Student: The target is an ABC transporter ATPase from a Gemmatimonadota bacterium, possibly just one domain: MMTRSPGGRPSPHRGDAGLEDFPGSARIWIFGTDRALEAREAEDLLGSVDEFLQAWAAHGVPLRAARTWRHGRFLIVAVDMERVPPSGCSIDSLVHVLRDLEGRLGARFLGNEAVWYRDEGGVIQRASRPEFRELARRGGVTPRSVVFDNSITALSELRAGRWEGPASERWHAALF

The starting binder is a nanobody: EVQLVESGGGLVQAGGSLRLSCVASGISIAFDAMAWYRQPPGNERDWVATIEKGATRYADSVKGRFTVSRDNAKNTLYLQMNSLEPEDTATYYCWDVDEVIWGQGTLVTVSS

Predicted starting complex, target first:
């Protein structure tokens, strides 16, 4: 059980709340929604994900998995790779559950080329890469703008602050 | 034990003001998105306002009359309600968006 004592613990706003007991080697997936979900929608999403995680397995062996939900926009799923790594079928089943939820909620979670960023008011927005480049050209975003790098794959990267932060420090720098 | 406890509700005449509080225990709300919802009698819960890192959003029906804020030192979310109308009568709920946790609710009754 991880404690909240100082030393060896990341900043409290690093996004891994609920994953404190997982090793840094844990594999993560970050799914950004195309719109903010309302309370009822979030309850439905997370109830379905929690139900799925209870039964999630690779080759019949249960996975040690958890999720966290951040900012009303991001589902983060983690698997403890030091216990049982997920199989391709395991990953396919996760994608299948999320695709069914997309249909039921009328929202998208399985996007792949979008940019999530905070606008001037601090509100999380989603743009295509061409839209984000146009925002940059017009001065609506800058290299100092906060973006979310949903492509990170390890819990250690999330704990190190690589998920949310200035665009200049992430792959998004190439969009300016 | 994680709890959100609302207070500050009551009976108020139309045109009046109330300030609702939501005190969190067992978690820090400093970095969470937090929201207020309300449930008018016989109706579903409706979104009222959200605050995240200082960004605020409001339902059209309350813009200009209600202000959401928080005091991280007190681990407390606030809803300042001004120019209250009978249509604002509802049970008001605090909602932690990130933890997906409701408060108990506090009743606001606005009389004409």
């Amino acid at each position: 059980m991880m404690t909240r004592s100082p030393g060896g613990r990341p900043s409290p706003h690093r996004g891994d709340a609920g994953l404190e007991d997982f090793p840094g080697s844990a594999r993560i997936w970050i799914f950004g929604t195309d719109r903010a979900l309302e309370a009822r929608e979030a309850e439905d999403l997370l109830g379905s994900v929690d139900e799925f995680l209870q039964a999630w397995a690779a080759h019949g062996v249960p996975l040690r998995a958890a999720r966290t939900w951040r900012h009303g926009r991001f589902l983060i799923v983690a698997v403890d790779m030091e216990r049982v790594p997920p199989s391709g079928c395991s990953i396919d089943s996760l994608v299948h559950v999320l695709r069914d939820l997309e249909g039921r909620l009328g929202a998208r979670f399985l996007g792949n080329e979008a940019v999530w960023y905070r606008d001037e008011g601090g509100v999380i927005q989603r743009a295509s890469r061409p839209e984000f480049r146009e925002l940059a050209r017009r001065g609506g975003v800058t290299p100092r703008s906060v973006v979310f790098d949903n492509s990170i794959t390890a819990l250690s990267e999330l704990r190190a602050g690589r998920w949310e932060g200035p665009a200049s420090e992430r792959w998004h720098a190439a969009l300016f | 034990e994680v709890q959100l406890v609302e207070s500050g509700g009551g009976l108020v005449q139309a045109g009046g003001s109330l300030r609702l509080s939501c005190v969190a225990s067992g978690i820090s709300i400093a970095f969470d998105a937090m929201a207020w919802y309300r449930q008018p009698p016989g109706n579903e819960r409706d979104w009222v306002a959200t605050i995240e890192k200082g960004a605020t959003r409001y339902a059209d029906s309350v813009k200009g009359r209600f202000t959401v804020s928080r005091d991280n030192a007190k681990n407390t979310l606030y809803l300042q309600m001004n120019s209250l109308e009978p249509e604002d009568t509802a049970t008001y709920y605090c909602w932690d968006v990130d933890e997906v946790i409701w408060g108990q609710g506090t009743l606001v009754t606005v009389s004409s």

Where do they meet?

Tutor: The target site includes a helix bearing A39 and E43, the neighbouring R70 and H71, and a patch around R118, G122 and E164. Numbering is sequential along each chain, with no antibody scheme. All structures and outcomes here are computed predictions, not measurements.

Student: Can E52->W out-bind the starting design, our incumbent?

Tutor: No, it is predicted to fall far short. E52, in the binder's CDR2, forms a salt bridge with target R118, and both packs against and hydrogen-bonds to target H71. Tryptophan adds bulk and removes the charge, and the candidate has no reliable pose. Losing those polar contacts may be the cause.

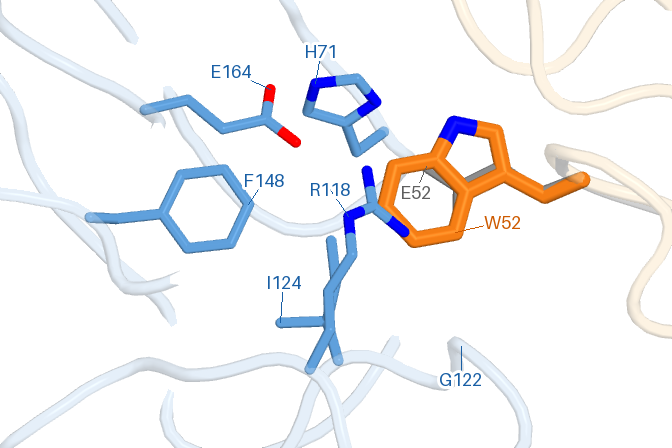
E52->W overlaid on the incumbent's pose near target H71 and R118, with the old side chain gray, the new one orange and target residues blue. The close-ups each come from a single predicted structure, whose polar contacts are dashed; the description keeps to bonds found in a majority of the models.

Student: If we introduce F31->N + D98->Y, should we expect improvement?

Tutor: No, expect a steep decline. F31 in CDR1 rests against target P12 and H13. D98 in CDR3 pairs with target R70 and hydrogen-bonds to the target backbone at H71. The candidate gives up an aromatic ring at one position and a charge at the other. It cannot be placed confidently, and the two effects remain entangled.

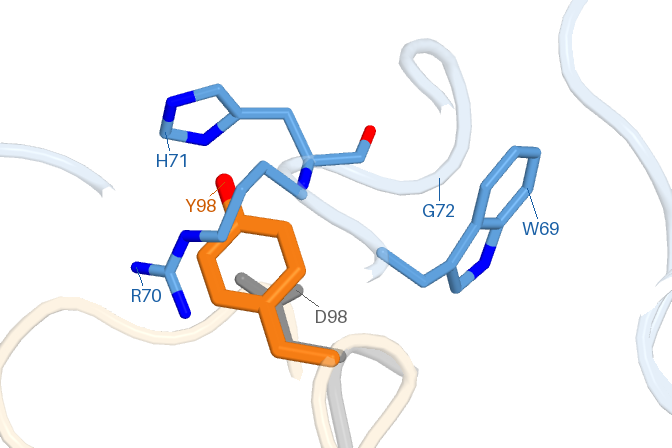
D98->Y overlaid on the incumbent's pose, beside target R70 and H71.

Student: Is the K53->Y version a better binder than the incumbent?

Tutor: No, it is predicted to be much poorer. K53 in CDR2 lies against target R118, a like charge, but also forms a salt bridge with target E164. Tyrosine removes both repulsion and attraction, and no convincing pose emerges. In this setting, the attraction seems to matter more.

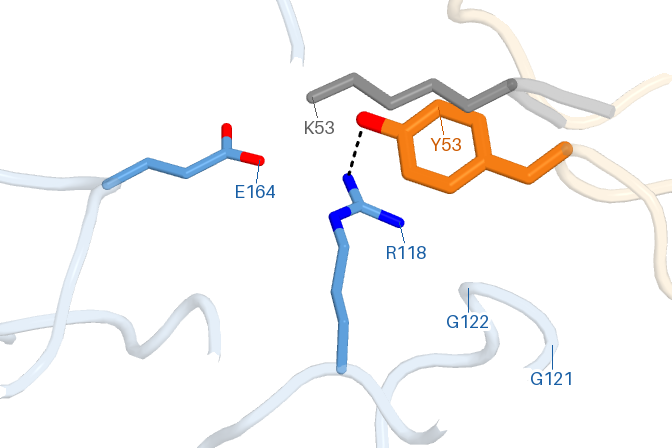
K53->Y with target R118 and E164.

Student: Quick check on D32->G + D98->G: gain, loss, or wash?

Tutor: A large predicted loss. Both binder aspartates form salt bridges with target R70. Glycines remove those charges and may loosen CDR1 and CDR3. That could explain the uncertain docking, though neither substitution is isolated.

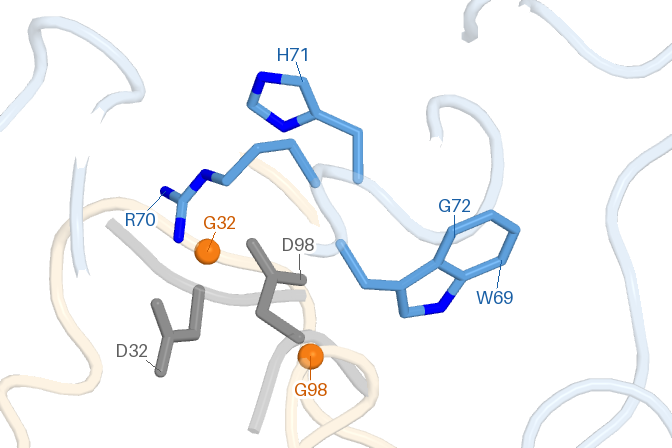
D32->G + D98->G overlaid on the incumbent's pose, near target R70 and H71.

Student: How would you rate F31->L for binding?

Tutor: Most likely neutral, by the prediction. The phenylalanine's packing against target P12 and H13 gives way to a leucine that only grazes target R70 and H71. The ring therefore looks dispensable, but the incumbent stays.

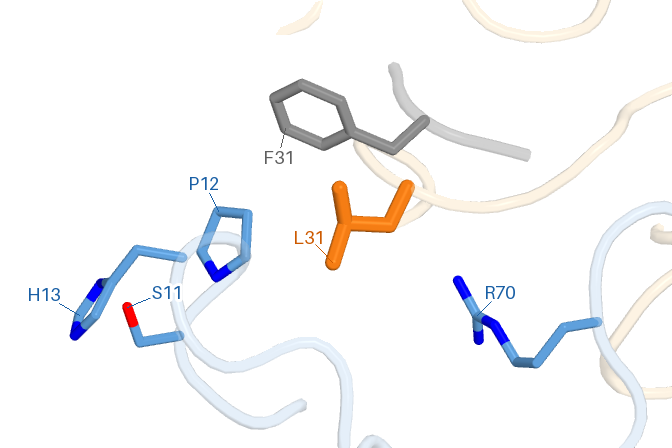
F31->L with target P12, H13 and R70.

Student: How would F31->L + V100->A change engagement with the target?

Tutor: It greatly weakens predicted engagement, leaving no dependable pose. V100 in CDR3 sits against E43 and L46 on the target helix. Since F31->L alone is tolerated, suspicion falls on the alanine, which may be too short to maintain that packing.

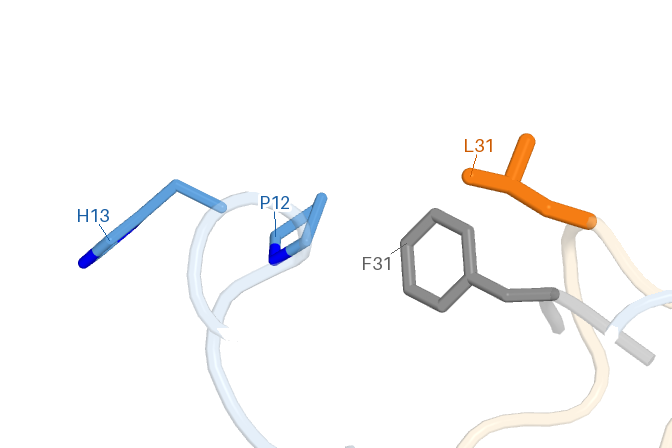
F31->L beside target P12 and H13.

Student: Can E52->V out-bind the incumbent?

Tutor: No, it falls far short in the prediction, with its placement unresolved. Valine can reproduce neither the salt bridge to target R118 nor the hydrogen bond to target H71. Small and large hydrophobic replacements both fail here, suggesting that this incumbent depends on glutamate's polar contacts.

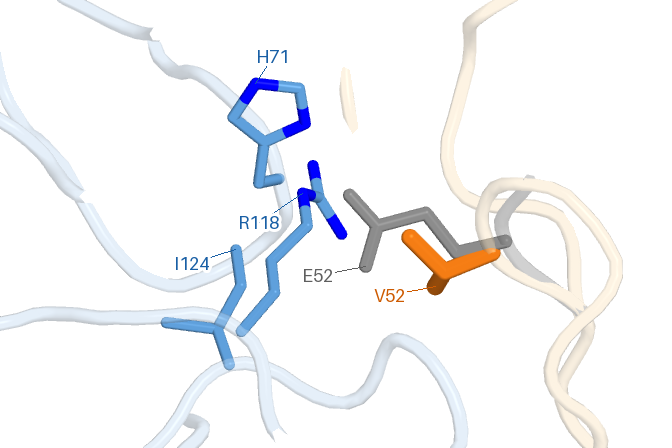
E52->V overlaid on the incumbent's pose, near target H71, R118 and I124.

Student: Should we expect K53->Y + A55->S to improve the binder?

Tutor: No, expect a sharp decline, with no trustworthy pose. Binder A55 touches target G122, and serine adds a hydroxyl there. K53->Y, which removes the salt bridge to target E164, already fails alone, so we learn only that serine does not rescue it.

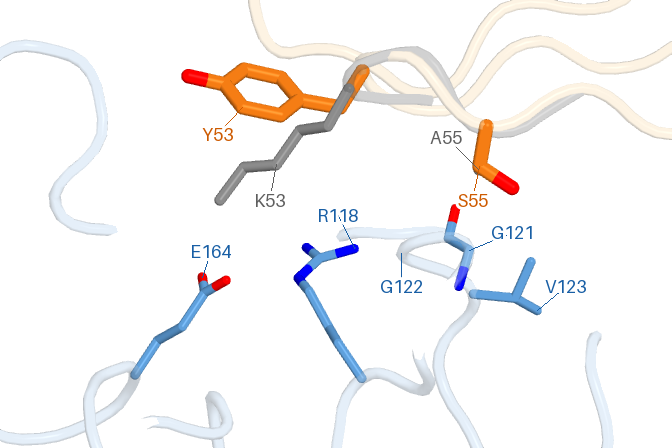
K53->Y + A55->S overlaid on the incumbent's pose, near target R118, G122 and E164.

Student: Does K53->H + V97->I make a better binder?

Tutor: No, a far poorer one is predicted. Histidine is mostly neutral and a doubtful replacement for lysine opposite target E164. Isoleucine enlarges a CDR3 residue that only brushes target W69 and G72. Without a credible pose, either substitution could be responsible.

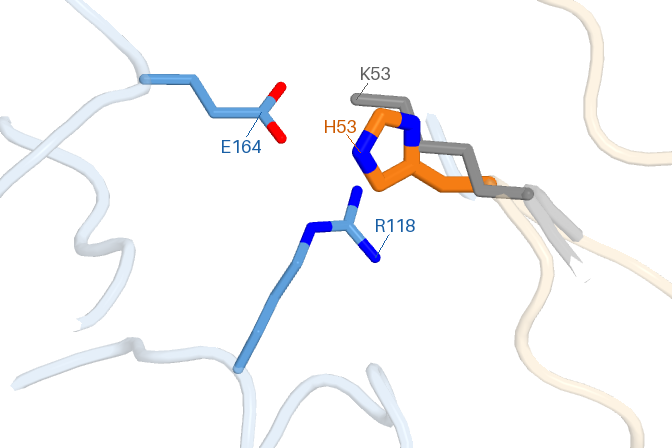
K53->H with target R118 and E164.

Student: E52->Q + D98->L: gain, loss, or wash?

Tutor: A heavy computed loss, with docking unresolved. Glutamine keeps glutamate's shape but lacks the charge facing target R118, while leucine cannot form a salt bridge with target R70. Losing the acidic partners of both arginines is a plausible cause, though their shares are unknown.

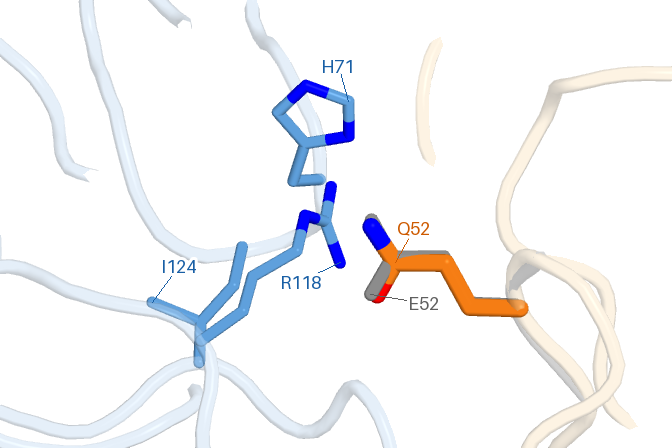
E52->Q overlaid on the incumbent's pose, beside target H71 and R118.

Student: Rate A33->D + G54->Q as a modification.

Tutor: Most likely beneficial, according to the prediction, and this candidate becomes the incumbent. Neither original residue has a steady target contact. Now D33 in CDR1 packs against and hydrogen-bonds to target H71, while Q54 in CDR2 merely skims target G121. Binder E52 lets go of H71, and binder F31 loses target H13. D33 appears to take over holding the histidine, although the gain belongs to the pair.

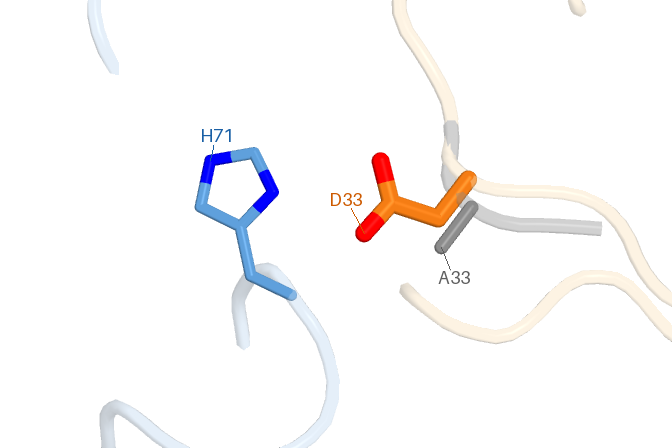
A33->D beside target H71.

Student: How would G26->W + E52->Y change engagement?

Tutor: It weakens modelled engagement. Binder position 26 goes from no steady contact to glancing touches around target R4 and G7 to R9. Y52 trades the salt bridge with target R118 for packing against target V123. The pose shifts, bringing binder V97 onto target H71 and taking binder A55 off target G122. The new contacts may not repay the lost ones.

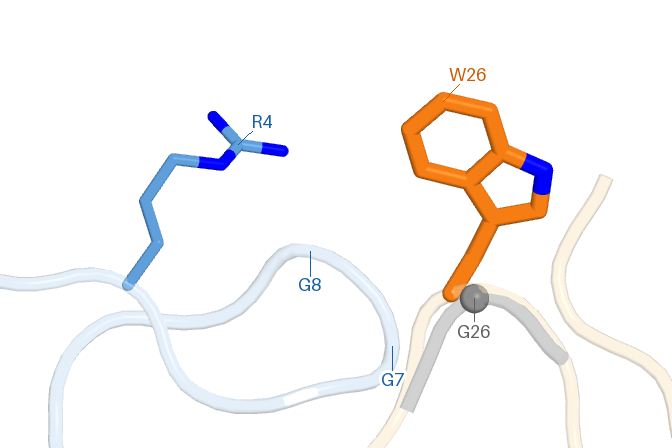
G26->W near target R4, G7 and G8.

Student: Can I27->G + F31->I out-bind the incumbent?

Tutor: No, a tie is predicted, so neither is kept. Binder position 27 has no steady contact before or after. F31 lies against target S11 and P12 and makes a backbone hydrogen bond to target R70, all of which I31 loses. Other contacts may compensate: binder D33 gains a hydrogen bond to the backbone of target H71, binder V97 leans on that histidine, and binder K53 meets target R118.

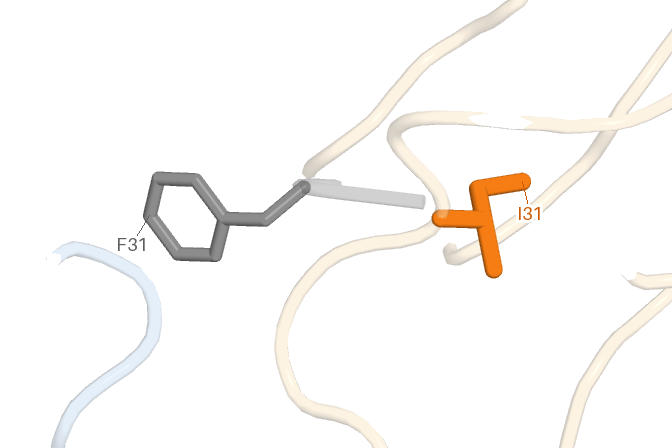
F31->I, with the old binder overlaid on the new pose.

Student: If we introduce E52->W + E99->Q, should we expect improvement?

Tutor: Yes, improvement is expected, and both carry forward. W52 replaces the salt bridge with packing against target R118 and G122, and a broad aromatic ring can suit arginine's flat end. Binder position 99 loses a faint touch on target A17. The pose shifts, and binder R57, V97 and V100 gain contacts with target V123, H71 and A42, respectively. Binder Y37, E44 and A55 lose theirs with target A39, R40 and G122.

Tryptophan fails in the starting design, where E52 also holds target H71. With D33 doing that job, position 52 may be free to change, though Q54 or Q99 could also contribute.

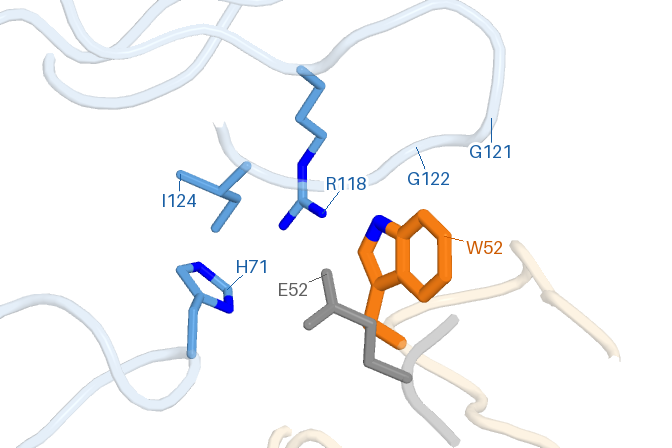
E52->W with target H71, R118 and G122.

Student: Is the D33->S version a better binder than this incumbent?

Tutor: No, it is predicted to be far poorer, with no clear docking position. D33 supplies packing and a hydrogen bond to target H71. Serine can hydrogen-bond too, but it is shorter and uncharged, so aspartate's reach or charge probably matters.

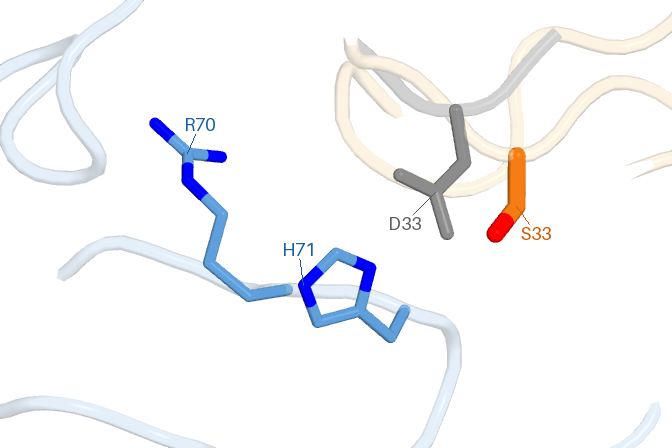
D33->S beside target R70 and H71.

Student: And K53->Y on this incumbent: gain, loss, or wash?

Tutor: A predicted gain, giving a new incumbent. Here K53 has no steady target contact. Tyrosine packs against target R14, H71 and E164 and hydrogen-bonds to that glutamate. The pose shifts, and binder F31 picks up target S11. In the starting design this substitution sacrifices a salt bridge, whereas here there is none to lose, which may explain the reversal.

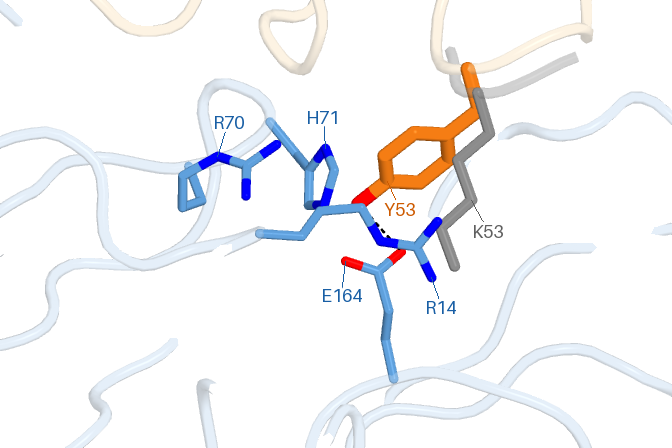
K53->Y among target R14, R70, H71 and E164.

Student: Which design comes out best overall?

Tutor: The one carrying A33->D + E52->W + K53->Y + G54->Q + E99->Q: EVQLVESGGGLVQAGGSLRLSCVASGISIAFDDMAWYRQPPGNERDWVATIWYQATRYADSVKGRFTVSRDNAKNTLYLQMNSLEPEDTATYYCWDVDQVIWGQGTLVTVSS

It is predicted to bind far better than the start, with moderate confidence in the modelled interface.

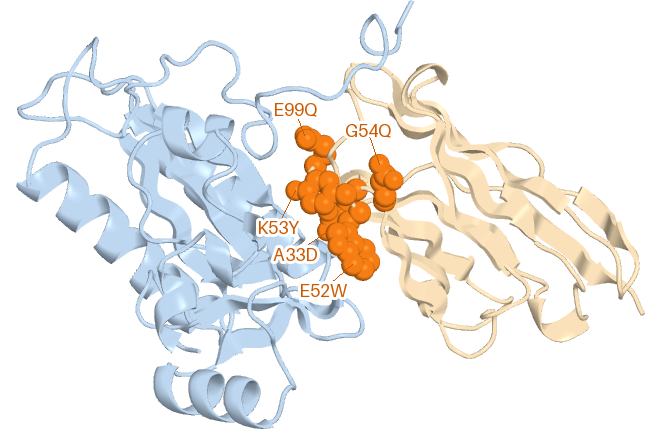
The final complex, with the target pale blue, the binder pale orange and side chains that differ from the start as orange spheres.

Student: So what does this target want from a binder?

Tutor: The predictions favor acidic side chains facing target R70 and H71: binder D33 against the histidine, and D98 paired with the arginine, although D98 is never varied alone. With D33 present, they favor aromatic CDR2 residues, W52 against target R118 and G122, and Y53 reaching target R14, H71 and E164. Hydrophobic binder residues complete the interface, with V97 on target H71 and W95, V100 and W102 along the target helix. Binder position 31 tolerates other sizeable hydrophobic residues.

They argue against shortening D33, stripping the charge from D98 and, probably, shrinking V100. They also disfavor replacing the binder's charged residues at 52 and 53 while the first still holds target H71 and the second still pairs with target E164.